The target is a DUF1330 domain-containing protein from Actinomycetes.

Target sequence: MSKGYVIFTEKISDSDALAAYSAAAVPSVIAAGGTAIIAGPPHLVAEGNWHGDITVVLEFESVATANAWYTGPDYQAVIAQRHEAATSNVVILEGFTPPTLA

Starting minibinder: SEEEKREAEKEYRKIMKRTKSPKLRRAATFLYEKFLEQFKKASSSGSSKALKKARFYLALLYLLFNLDYYFSN

In silico complex, binder last:
């Protein structure tokens, strides 16, 4: 089963509020079996423009789990705190398992 | 690992020394305490689930340091 990913690019307007939001959101991510695999500023914007001051990538066991977390009551209860702290782009992506080569 | 415990303590102490923000201090304290809880569980039982949770809390401590260092004025 392919993993699910939620990618946030966040242009920060209140870093203290973003920190408080992040701590408040953690229990919902853990309850859904998720983890953070990227959380910080880009090391380098190699080409083009990159939205946001930081990028966060959450990994879940499936895209269905990622979507259920995002739309679920626990996360939705704190989402307004993120909106107050940052302007974000958020995307939910399905991972893929590359074919095994013989 | 013991290295991961030292890293978490280092990041927590950096935040607590630098920040004047009560919200950031509370968030850092919460994450550090949760890290220690899961680290102890992972160390005593070998639980890979607890180790993954501890690493999640450590990643967020790194995020909080970056917020304080690069984005707070």
């Amino acid at each position: 089963m392919s993993k699910g990913y939620v990618i946030f690019t966040e242009k920060i307007s209140d870093s203290d509020a973003l920190a408080a939001y992040s701590a408040a959101a953690v229990p919902s991510v853990i309850a859904a079996g998720g983890t953070a695999i990227i959380a910080g500023p880009p090391h380098l914007v190699a080409e083009g423009n990159w939205h946001g001051d930081i990028t966060v990538v959450l990994e879940f066991e499936s895209v269905a789990t990622a979507n259920a977390w995002y739309t679920g009551p626990d996360y939705q209860a704190v989402i307004a705190q993120r909106h107050e702290a940052a302007t974000s782009n958020v995307v939910i992506l399905e991972g893929f398992t590359p074919p095994t080569l013989a | 690992s013991e290295e991961e415990k030292r890293e978490a303590e280092k990041e927590y102490r950096k935040i607590m020394k630098r920040t004047k923000s009560p919200k950031l201090r509370r968030a850092a304290t919460f994450l550090y305490e949760k890290f220690l809880e899961q680290f102890k569980k992972a160390s005593s039982s070998g639980s890979s689930k607890a180790l993954k949770k501890a690493r999640f809390y450590l990643a967020l401590l790194y995020l909080l340091f970056n917020l304080d260092y690069y984005f707070s004025n």

All structures and binding outcomes here are predictions from modeled interfaces, not measurements.

The first trial, A27→V in the binder's second helix, brings no real change in predicted affinity. The starting design has no reliable placement on the target. The valine is modeled against target A19, but this small nonpolar contact earns no advantage, and the starting design remains the current lead.

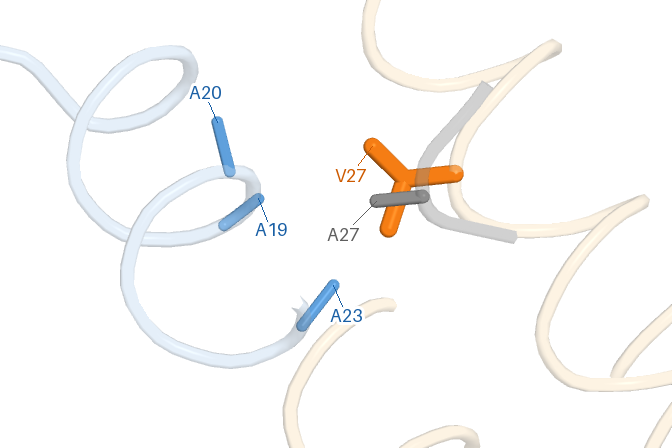
A27→V near target A19, A20 and A23, with the old side chain in gray, the new one in orange and target residues in blue. Only one of the repeated predictions is pictured each time, with dashes for its possible hydrogen bonds; some don't hold up in repeat predictions, and the text doesn't count them.

The L31→Y variant, also in the second helix, is predicted to leave the binder about as able to bind as the current lead. Neither the leucine nor the larger, more polar tyrosine yields a dependable complex, so there are no contacts to compare. L31 stays.

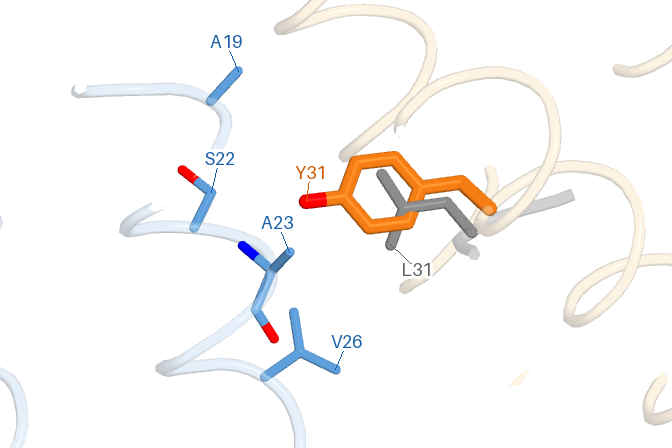
L31→Y near target A19, S22, A23 and V26.

For K23→M, early in the same helix, computed affinity goes down. Methionine keeps much of lysine's length but drops its positive charge. That charge may matter, although the binder's placement is uncertain before and after, and the mutation is dropped.

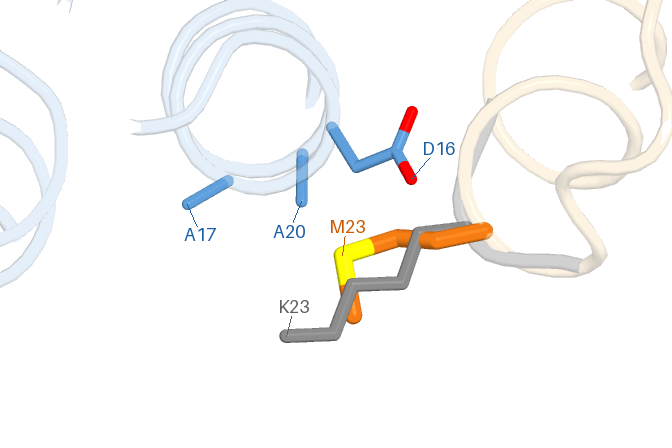
K23→M near target D16, A17 and A20.

The L63→E variant, in the third helix, shows poorer predicted binding. No trustworthy contacts explain this. Glutamate would be costly to bury if this side of the helix meets a nonpolar surface, and leucine is retained.

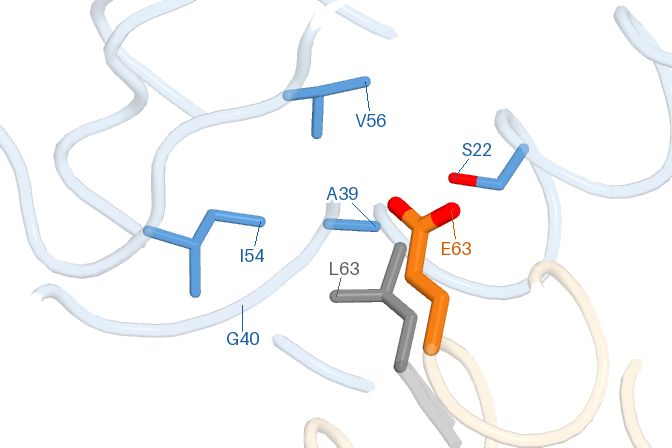
L63→E near target S22, A39, G40, I54 and V56.

Grafting K23→N in the second helix and F56→V in the third onto the current lead loosens its predicted grip. The complex is still undefined. The pair removes both a positive charge and an aromatic ring, and either could be responsible, so neither mutation is kept.

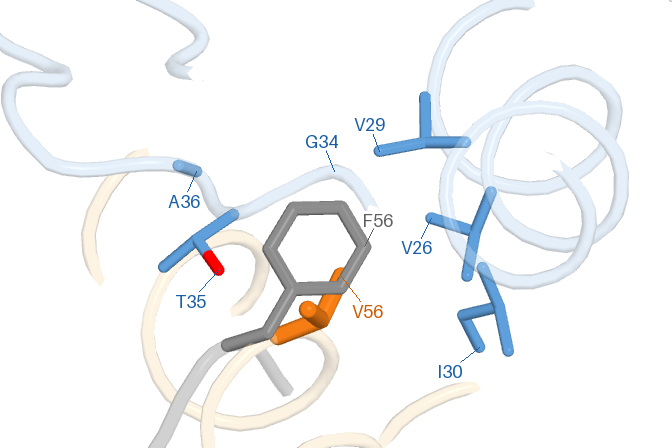
F56→V near target V26, V29, I30, T35 and A36.

Once N66→Y is made in the third helix, the predicted interaction is greatly strengthened. With asparagine the binder has no settled position, whereas the tyrosine rests against target P41 and I54 in a well-defined complex. An aromatic ring offers proline and isoleucine a broad nonpolar face that a short amide cannot, which probably anchors the helix. This variant becomes the current lead.

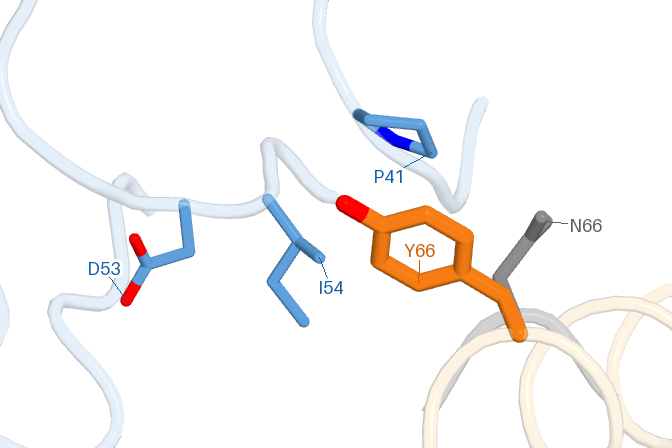
N66→Y near target P41, D53 and I54.

The third-helix pair F56→L and F71→M gives a large loss in predicted affinity. Binder F56 covers target V26, V29, I30, T35 and A36, and leucine loses V26 and T35. Binder F71 meets target I12, S15 and D53, and methionine loses S15. Both replacements are hydrophobic, which suggests that ring size and shape matter at one or both sites. The phenylalanines stay.

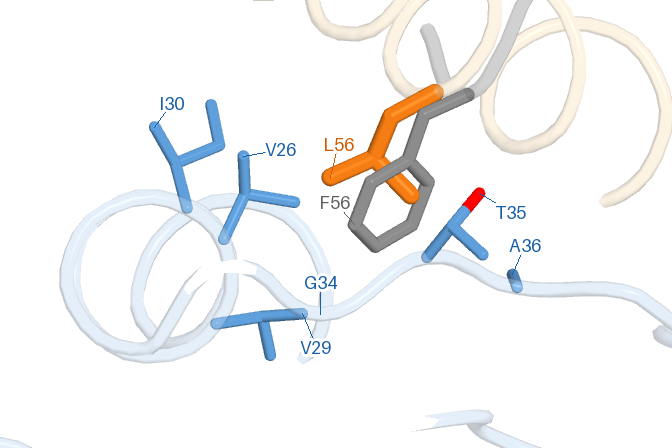
F56→L near target V26, V29, I30, T35 and A36.

The variant with L67→Q and F71→H, both late in the third helix, is predicted to be far less able to bind. In the current lead, L67 lies against target L18 and A19, close to the F71 contact with target I12. With two more polar side chains here, the binder no longer docks convincingly. Weaker hydrophobic burial is a likely cause, though the shares cannot be separated, and both are discarded.

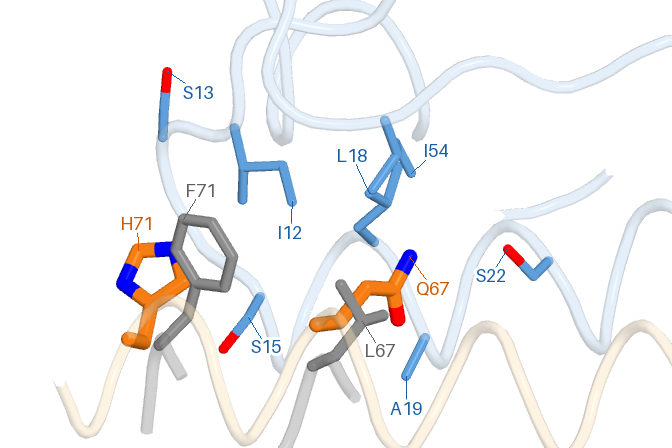
L67→Q and F71→H near target I12, S15, L18, A19 and I54.

With F30→L in the second helix, computed affinity falls. The phenylalanine sits firmly against target A23, while leucine only grazes it. Alanine projects very little from the target's helix, so the binder apparently needs a long side chain to span the gap. F30 is kept.

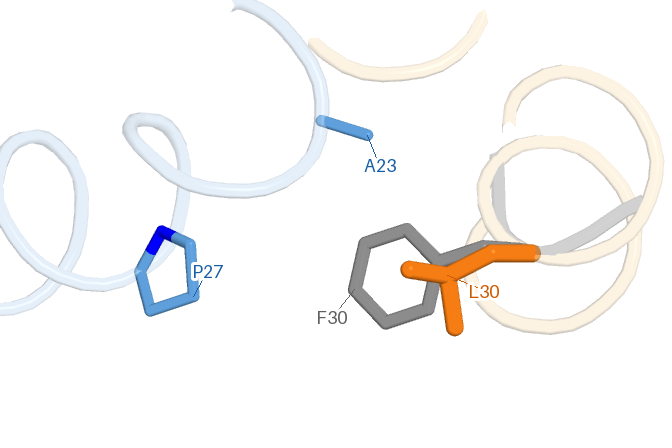
F30→L near target A23 and P27.

The variant combining K52→R and F71→T, at either end of the third helix, shows much poorer predicted binding. Arginine, like lysine, only brushes target T35. Threonine keeps contact with target I12 and S15 and adds a hydrogen bond to S15, but loses D53. The missing ring is the likelier cause, though it is not tested alone. The new hydrogen bond does not rescue the pair, which is set aside.

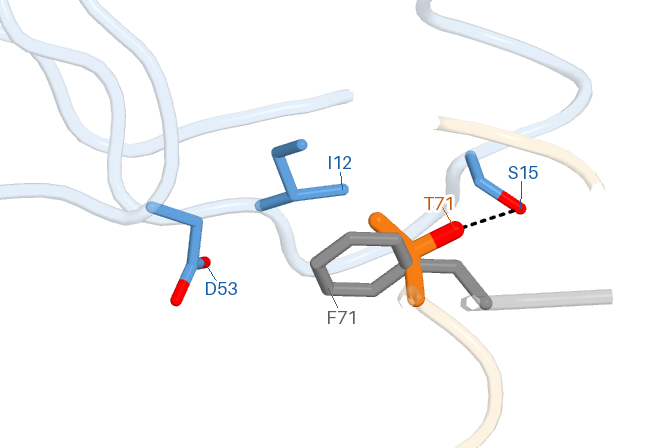
F71→T near target I12, S15 and D53.

Adding F30→V in the second helix and L64→I in the third sharply loosens the predicted grip. The original residues meet target A23 and A19 respectively, and the variant has no reliable binding position. Valine is shorter still than the leucine tried at position 30, and both new side chains branch next to the backbone, which suits helices less well. Either could spoil the fit, and neither is kept.

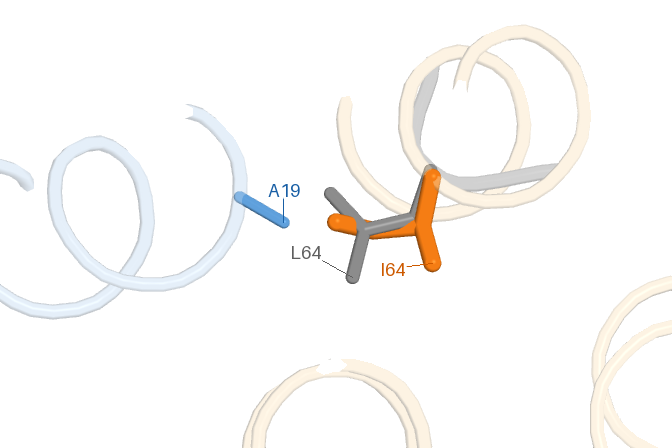
L64→I near target A19.

Once S21→V is made in the loop before the second helix, along with A27→L in that helix, the predicted interaction is severely undermined. Binder S21 hydrogen-bonds to target D16, and binder A27 fits against target A19. The variant loses its defined placement. Valine has no hydroxyl for that bond, and leucine may crowd the close approach. However, valine at position 27 was neutral in the starting design, so bulk is not an established cause. Both are dropped.

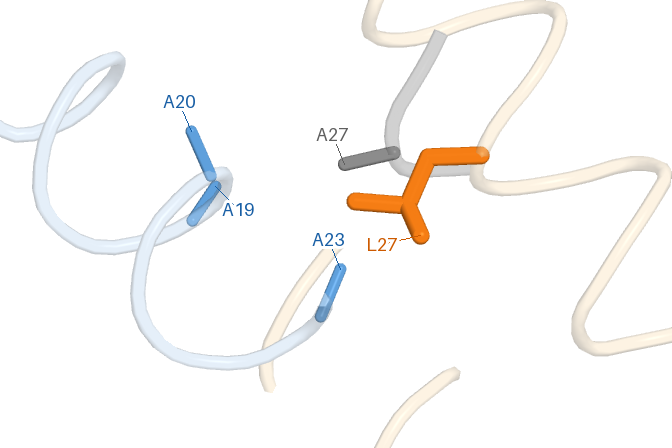
A27→L near target A19, A20 and A23.

The third-helix combination K52→D and F71→W gives a large drop in predicted affinity. The light contact from K52 to target T35 and the F71 contacts with target I12, S15 and D53 give way to an uncertain complex. Tryptophan may be too large for the site, but the charge reversal at position 52 could also contribute. The current lead stands.

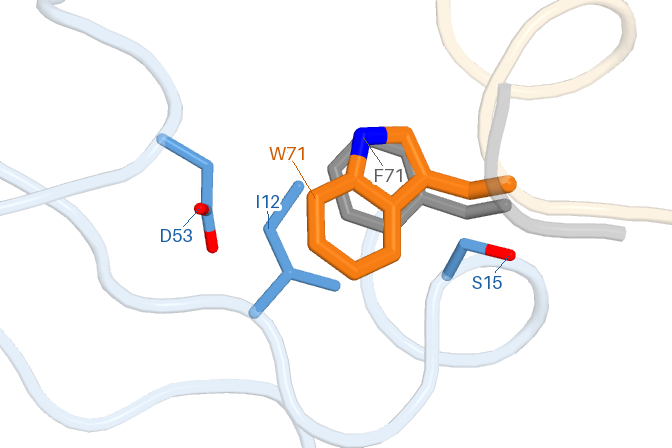
F71→W near target I12, S15 and D53.

The L64→Y variant, in the third helix, is predicted to leave the binder much less able to bind. Leucine nestles against target A19, and with tyrosine no convincing complex forms. Binder A27 and L67 also meet that alanine, so a rigid ring probably lacks room. Unlike position 66, this site does not welcome tyrosine, and L64 stays.

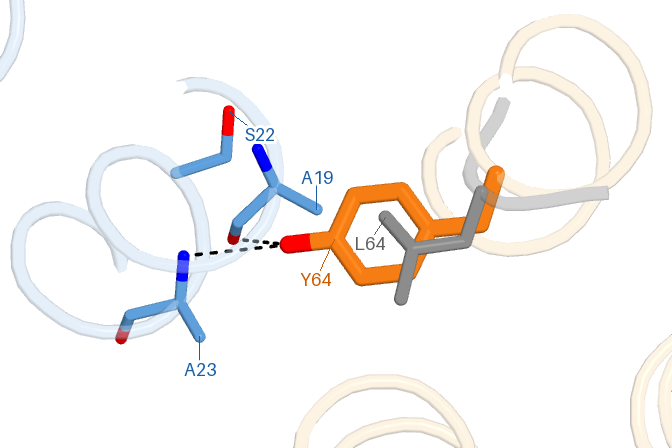
L64→Y near target A19, S22 and A23.

For T19→S, in the loop between the first two helices, computed affinity goes up. Neither residue makes a lasting contact with the target, so the contacts do not explain the gain. Removing a methyl group might ease the loop that carries binder S21, but that is conjecture. The variant, now carrying N66→Y and T19→S, becomes the current lead.

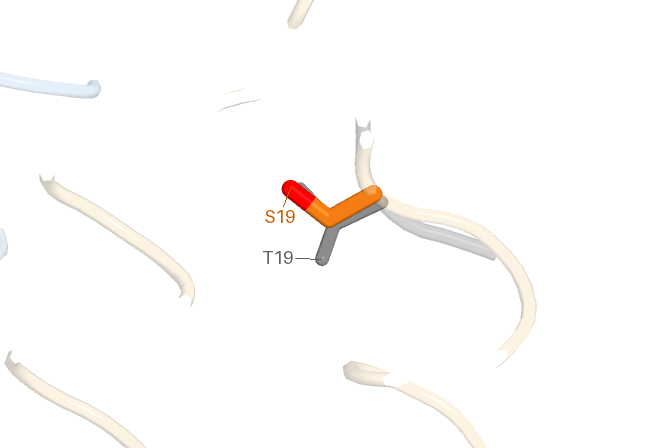
T19→S, with no target residue close enough to be drawn.

The variant with L24→F in the second helix and L67→R in the third shows far poorer predicted binding. Binder L24 only skims target D16 and A19, while L67 leans on target L18 and A19. After the mutations, the binder's placement is unreliable. Arginine brings charge to a nonpolar contact, echoing the earlier glutamine, but the added phenylalanine could also interfere. Neither is carried forward.

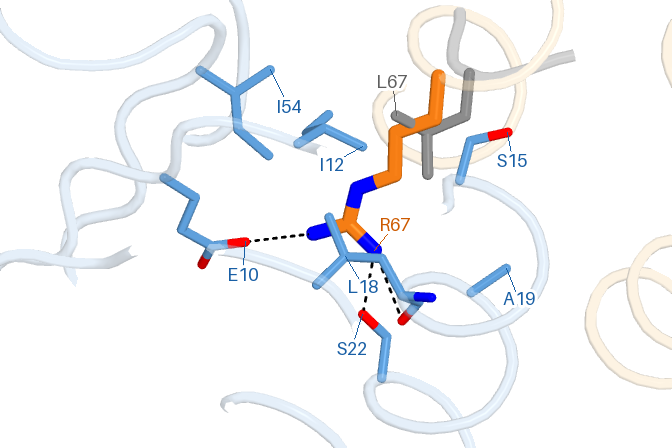
L67→R near target I12, S15, L18, A19 and I54.

Grafting K53→T and L60→I onto the third helix of the current lead improves its predicted grip. Position 53 keeps its contact with target I30, and position 60 keeps target V26. The new contact arises elsewhere, as binder F30 now reaches target P27. The compact, branched side chains may let the helices settle slightly differently, though neither mutation can be credited alone. Both are kept.

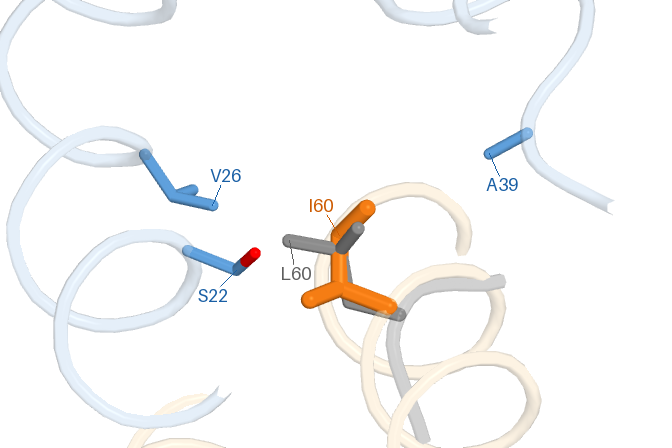
L60→I near target S22, V26 and A39.

This last variant is the best overall. It carries T19→S, K53→T, L60→I and N66→Y, has a confidently modeled interface, and is predicted to bind far better than the starting design.

Final minibinder: SEEEKREAEKEYRKIMKRSKSPKLRRAATFLYEKFLEQFKKASSSGSSKALKTARFYLAILYLLFYLDYYFSN

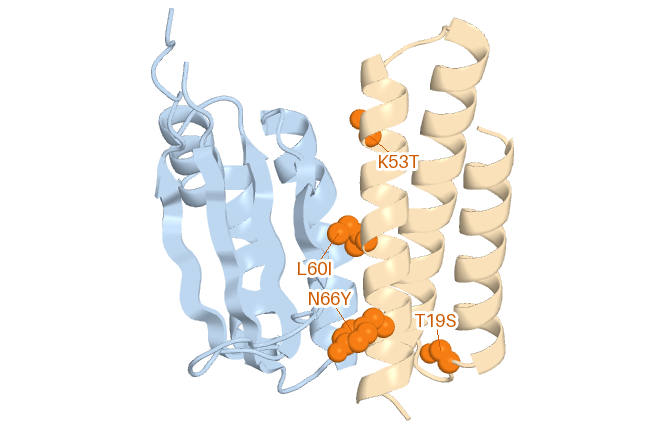
The final complex, with the target in pale blue, the binder in pale orange and side chains that differ from the start as orange spheres.

The predictions favor a mostly nonpolar binder face, formed by the second and third helices, with aromatic rings at particular sites. The clearest case is binder Y66 against target P41 and I54. Binder F30 supplies the reach to target A23 and P27. F56 spans target V26, V29, I30, T35 and A36, and F71 meets target I12, S15 and D53. Every variant replacing either of these two fares worse, though always with a second mutation present.

Between the rings, the modeled interface favors aliphatic side chains. Binder A27, L64 and L67 surround target A19, with L67 also reaching L18. Binder L31 meets target A23, and L63 meets target A39 and I54, a setting that plausibly explains the cost of glutamate. Binder T53 and I60, together with Y57, cover target I30 and V26.

The main polar partner is target D16, which takes hydrogen bonds from binder S21 and S72 and touches binder K23. This argues for keeping both hydroxyls and the lysine, along with the serine at position 19 that helps without direct contact. The predictions disfavor shortening F30, putting tyrosine at position 64 or placing an acid at position 63. Less certainly, they also disfavor polar or charged residues at position 67 and trading away the phenylalanines at positions 56 and 71.